# Mutating a minibinder against a Streptomyces ATP-grasp protein

The binder covers a mixed surface on its target, an ATP-grasp domain-containing protein from Streptomyces. A helix and a neighboring loop present nonpolar and aromatic side chains, while the strands and loops beside them are rich in acidic residues, with a few arginines among them.

Target sequence: MGAMAKQIRRQLQEAAEKHQFTRLVRALPDSDELEGFVIEATPAWTLIAECGRLALDGFVALRTRDIVQVRRRGSHDLTVRWLQRHGPWPPPEPRGELSLTDVRSLVESVSRHYHLISVFEEDLNPGAVYIGAPVRTGKKRLKLLEVNPRARWAAAPSSFRYDDITRIDFDDRYNTVLHALAGPPPRA

Starting binder, 68 residues: MSKEKVYTDEEWWAKTLVHLIRGELEIVVIGNYVRVKRPDGSVLDARVPIEDLTSKHRRIVKMFLKAS

The binder's first helix lays Leu17, Val18 and Ile21 against the target helix bearing Tyr174, Val177 and Leu181. Its second helix offers Lys56 and Arg59 to the acidic region. All structures and outcomes here come from computer prediction, not from an assay. Mutations always refer to the binder, and the starting design is the first running best.

## K56L

In this model, K56L appears to leave the binder far worse at binding the target. Lys56, in helix 2, forms salt bridges with target Glu50 and Asp57. With leucine, the binder cannot be placed reliably, plausibly because those acids lose their charged partner. Lysine stays.

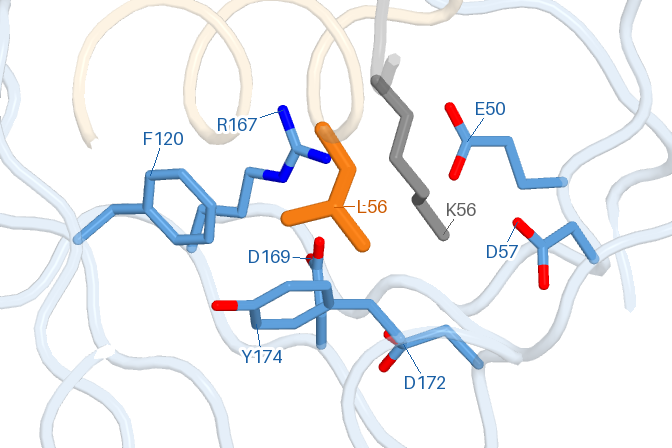
K56L near target Glu50, Asp57 and Asp172, with the old side chain gray, the new one orange and target residues blue. Only one of the repeated predictions is pictured each time, with dashes for its possible hydrogen bonds; some don't hold up in repeat predictions, and the text doesn't count them.

## L17Y+K56L

If the binder undergoes L17Y+K56L, its complex is predicted to form far less readily. Tyrosine replaces a leucine resting against target Tyr174 and Val177, and again no dependable arrangement emerges. K56L alone does comparable damage, so this discarded pair says little about Tyr17.

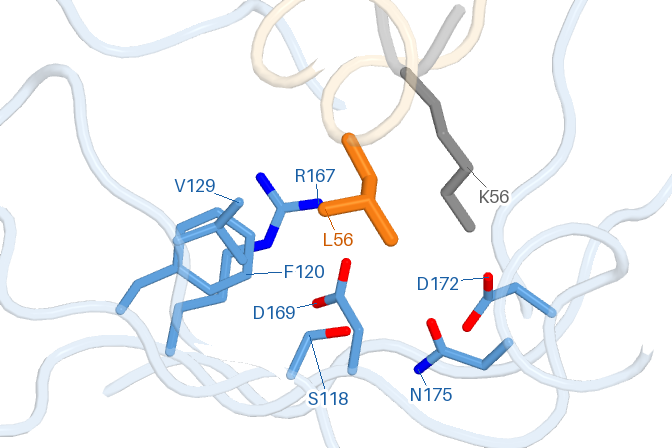
K56L among target Phe120, Arg167, Asp169 and Asp172.

## I21W

If I21W is engineered into the binder, the target is expected to find it a much looser partner. Ile21 nestles among target Arg150, Ala151, Val177, Leu178 and Leu181. The mutant's placement is uncertain, which suggests that tryptophan is too bulky for this pocket. Isoleucine stays.

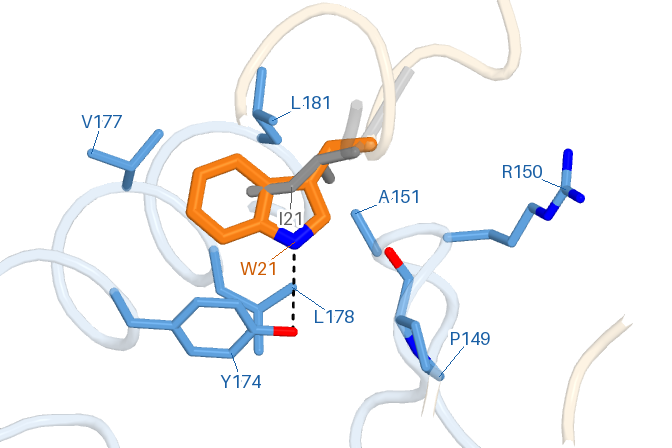
I21W beside target Ala151, Val177, Leu178 and Leu181.

## A14K+S55E

Following A14K+S55E, the complex shows essentially unchanged predicted binding. Position 14, in helix 1, makes no lasting contact either way. In helix 2, Glu55 trades serine's hydrogen bond to the target's Glu33 backbone for a salt bridge with target Arg167, but also approaches target Glu50. Attraction and repulsion may cancel. Neither mutation is kept.

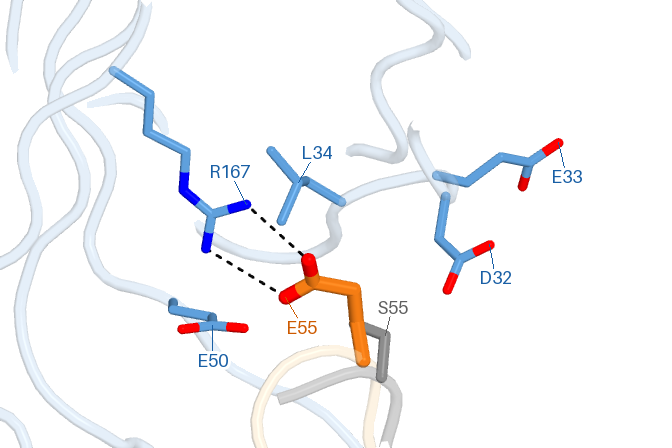
S55E with target Asp32, Glu33, Glu50 and Arg167.

## S42V+A67L

The S42V+A67L variant is predicted to bind the target better. Loop position 42 stays out of the interface, whereas Leu67, in helix 2, reaches target Pro149 and Arg150, which alanine does not engage. Added nonpolar contact is a plausible cause, though neither mutation is tested alone. This becomes the running best.

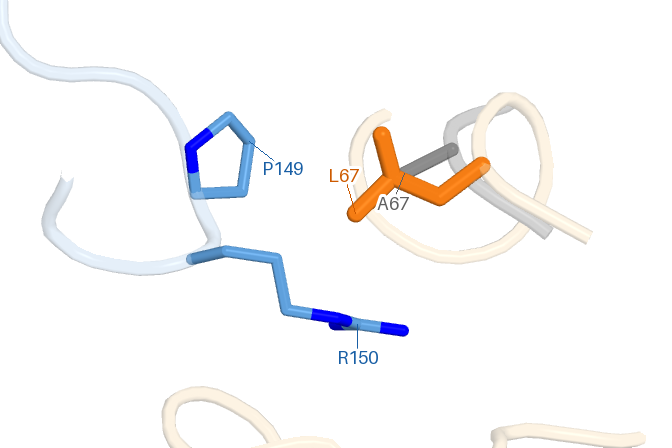
A67L beside target Pro149 and Arg150.

## D52A+L67S

In this model, D52A+L67S appears to leave binding no better or worse. Loop residue 52 bonds to target Arg53 through its backbone, which alanine preserves, and binder Leu53 adds a similar bond. Ser67 only grazes target Pro149. Either the new bond compensates, or leucine's packing matters less than the previous mutant suggests. The running best stands.

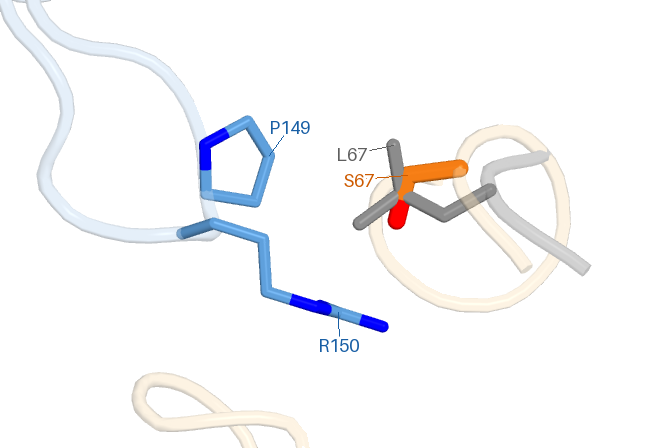
L67S beside target Pro149 and Arg150.

## V18Y+T54K+F64Y

With V18Y+T54K+F64Y, the complex is expected to form more readily. Tyr18 keeps valine's contact with target Leu181. Loop residue 54 leaves target Gly52 and Arg53 to lie against Glu50 and form a salt bridge with Asp57. Tyr64, in helix 2, retains phenylalanine's packing and adds hydrogen bonds to target Tyr174 and the Pro149 backbone.

The binder also shifts, bringing its Trp13 onto target Tyr174 and giving up backbone bonds to target Arg53. The new polar contacts may explain the gain, but credit cannot be divided. All three mutations enter the running best.

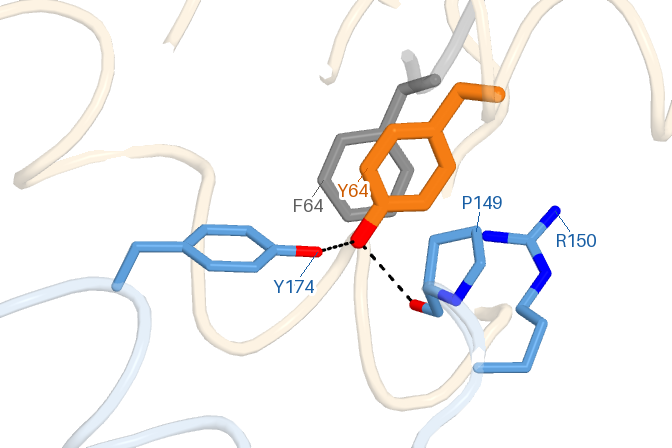
F64Y with target Pro149, Arg150 and Tyr174.

## K54G+I60R

K54G+I60R makes the binder a far looser partner in the prediction. Glycine removes the salt bridge from position 54 to target Asp57. Arg60, in helix 2, still touches target Tyr174 and pairs with Asp172, but the binder moves, and its Trp13 and Leu17 lose contacts with the target helix. A floppier loop or a crowded arginine could be responsible. Both are dropped.

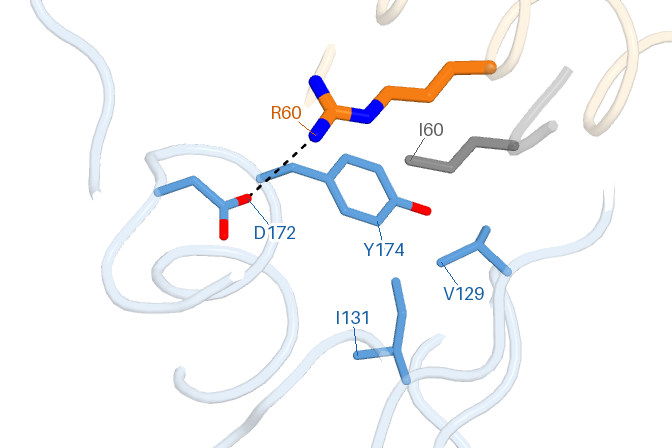
I60R among target Val129, Ile131, Asp172 and Tyr174.

## R58A

Following R58A, the modelled complex shows severely impaired binding. In the running best, Arg58 of helix 2 forms salt bridges with target Asp30 and Asp32, and alanine reaches neither. This single mutation argues that pairing with the acidic loop matters, and arginine is retained.

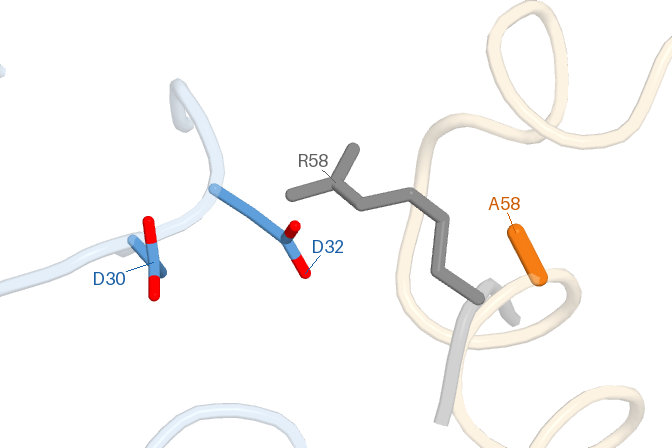
R58A opposite target Asp30 and Asp32.

## S55K

The S55K variant is computed to bind worse. Ser55 now hydrogen-bonds to target Asp32 and Arg167. Lysine touches Asp32 but makes neither bond, and binder Lys54 loses its salt bridge. A small hydroxyl seems to fit better than a long cation, so serine stays.

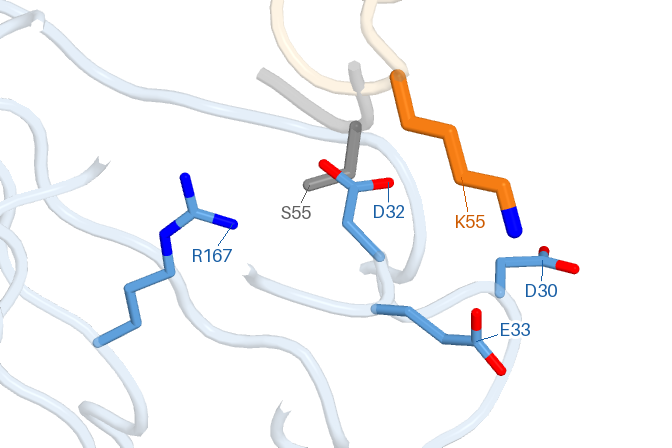
S55K near target Asp30, Asp32 and Arg167.

## I21W+L67Y

In this model, I21W+L67Y appears to leave the binder much worse at binding. Trp21 remains at the pocket but lacks isoleucine's contacts with target Val177 and Leu178, while Tyr67 loses leucine's hold on target Pro149 and Arg150. The result echoes I21W alone, leaving tyrosine's share unclear. Neither is kept.

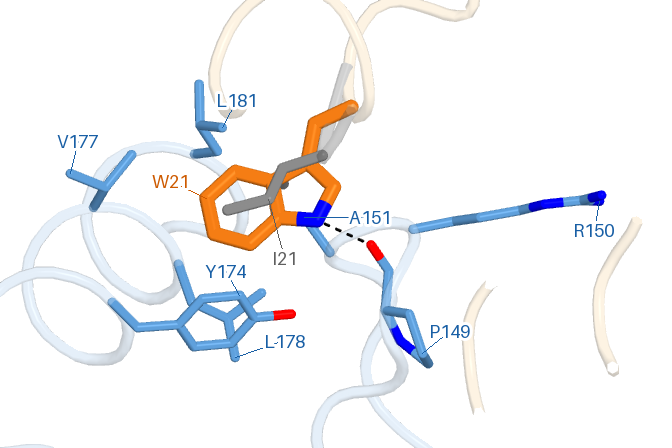
I21W with target Arg150, Tyr174, Val177 and Leu178.

## E10H

If the binder undergoes E10H, its complex is predicted to form more readily. Glu10, in helix 1, pairs with target Arg173 in the starting design, but in the running best it only rests on target Ala55. Histidine keeps that contact and hydrogen-bonds to Arg173 through both side chain and backbone. Binder Leu25 also gains a backbone bond to target Arg150. These bonds probably account for the gain, and His10 joins the running best.

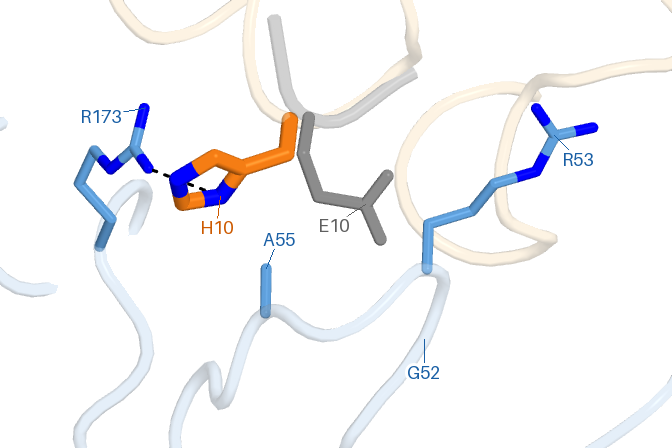
E10H near target Ala55 and Arg173.

## S55K+S68Q

With S55K+S68Q built in, the target is expected to find the binder a looser partner. Lys55 gains a salt bridge to target Asp30 but again forfeits serine's side-chain bonds to Asp32 and Arg167. The binder's terminal residue, previously free, merely brushes target Arg150 as glutamine. The loss is consistent with S55K alone, and the pair is dropped.

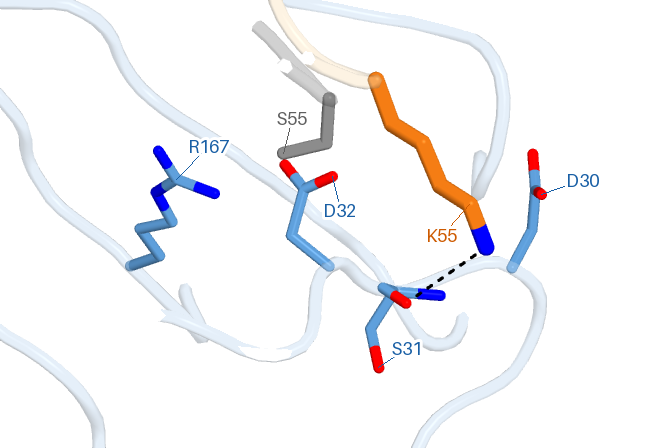
S55K with target Asp30, Ser31, Asp32 and Arg167.

## H10Y+L17Q+L25E

Following H10Y+L17Q+L25E, computed binding is about the same. Tyr10 replaces hydrogen bonds to target Arg173 with broader packing, Gln17 adds a bond to the target's Tyr174 backbone, and loop residue 25 loses its bond to target Arg150. Gains and losses may balance, and the running best is unchanged.

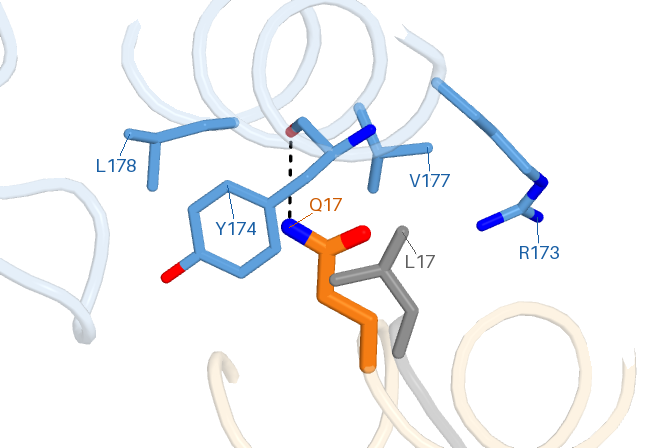
L17Q against target Arg173, Tyr174 and Val177.

## K54A+M63I

The K54A+M63I variant is predicted to bind worse. Ala54 gives up target Glu50 and Asp57 and scarcely reaches Arg53, while Ile63, in helix 2, touches target Pro149 as methionine does. The lost salt bridge is the likelier cause, though it is not isolated. Neither mutation is kept.

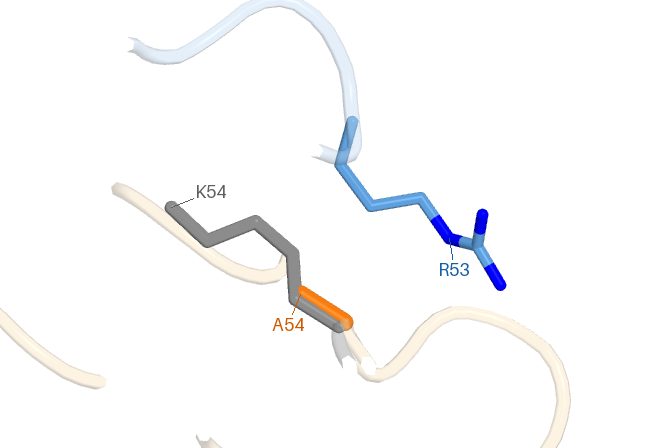
K54A near target Arg53, with the old binder superimposed on the new pose.

## What this target wants from a binder

The overall best carries E10H+V18Y+S42V+T54K+F64Y+A67L. Its interface is modelled with confidence, and it is predicted to bind far better than the starting design.

Final sequence: MSKEKVYTDHEWWAKTLYHLIRGELEIVVIGNYVRVKRPDGVVLDARVPIEDLKSKHRRIVKMYLKLS

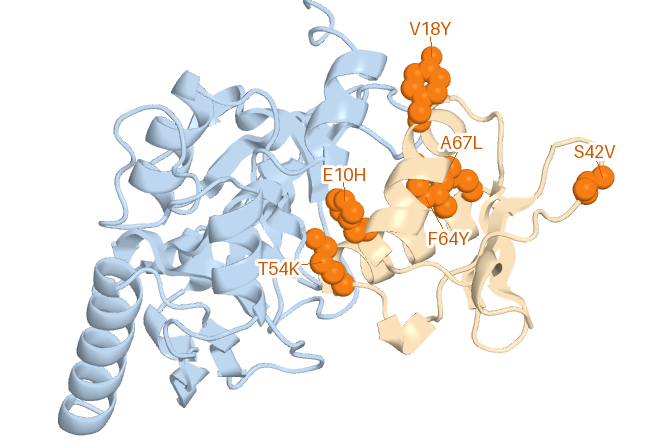
The final complex, with the target pale blue, the binder pale orange and side chains that differ from the start as orange spheres.

The predictions favor positive side chains facing the acidic region: binder Lys54 at target Asp57, Lys56 at Asp172 in the final complex, and Arg58 at Asp30. Every mutant removing one of them fares worse, with single-mutation evidence for positions 56 and 58. Placement matters, however. Position 55 suits a small hydrogen-bonding serine, appears to tolerate glutamate, and disfavors lysine.

On the nonpolar side, they favor a compact, branched residue at binder position 21. Binder Trp13, Leu17, Ile60 and Tyr64 surround target Tyr174, although position 17 seems to accept glutamine. Hydrogen-bonding rings suit positions 10 and 64, with only histidine's benefit isolated, and the case for Leu67 is weaker.

The changes to avoid are tryptophan at 21, lysine at 55, loss of the positive charges and, more tentatively, arginine at 60. A new salt bridge does not by itself ensure better predicted binding.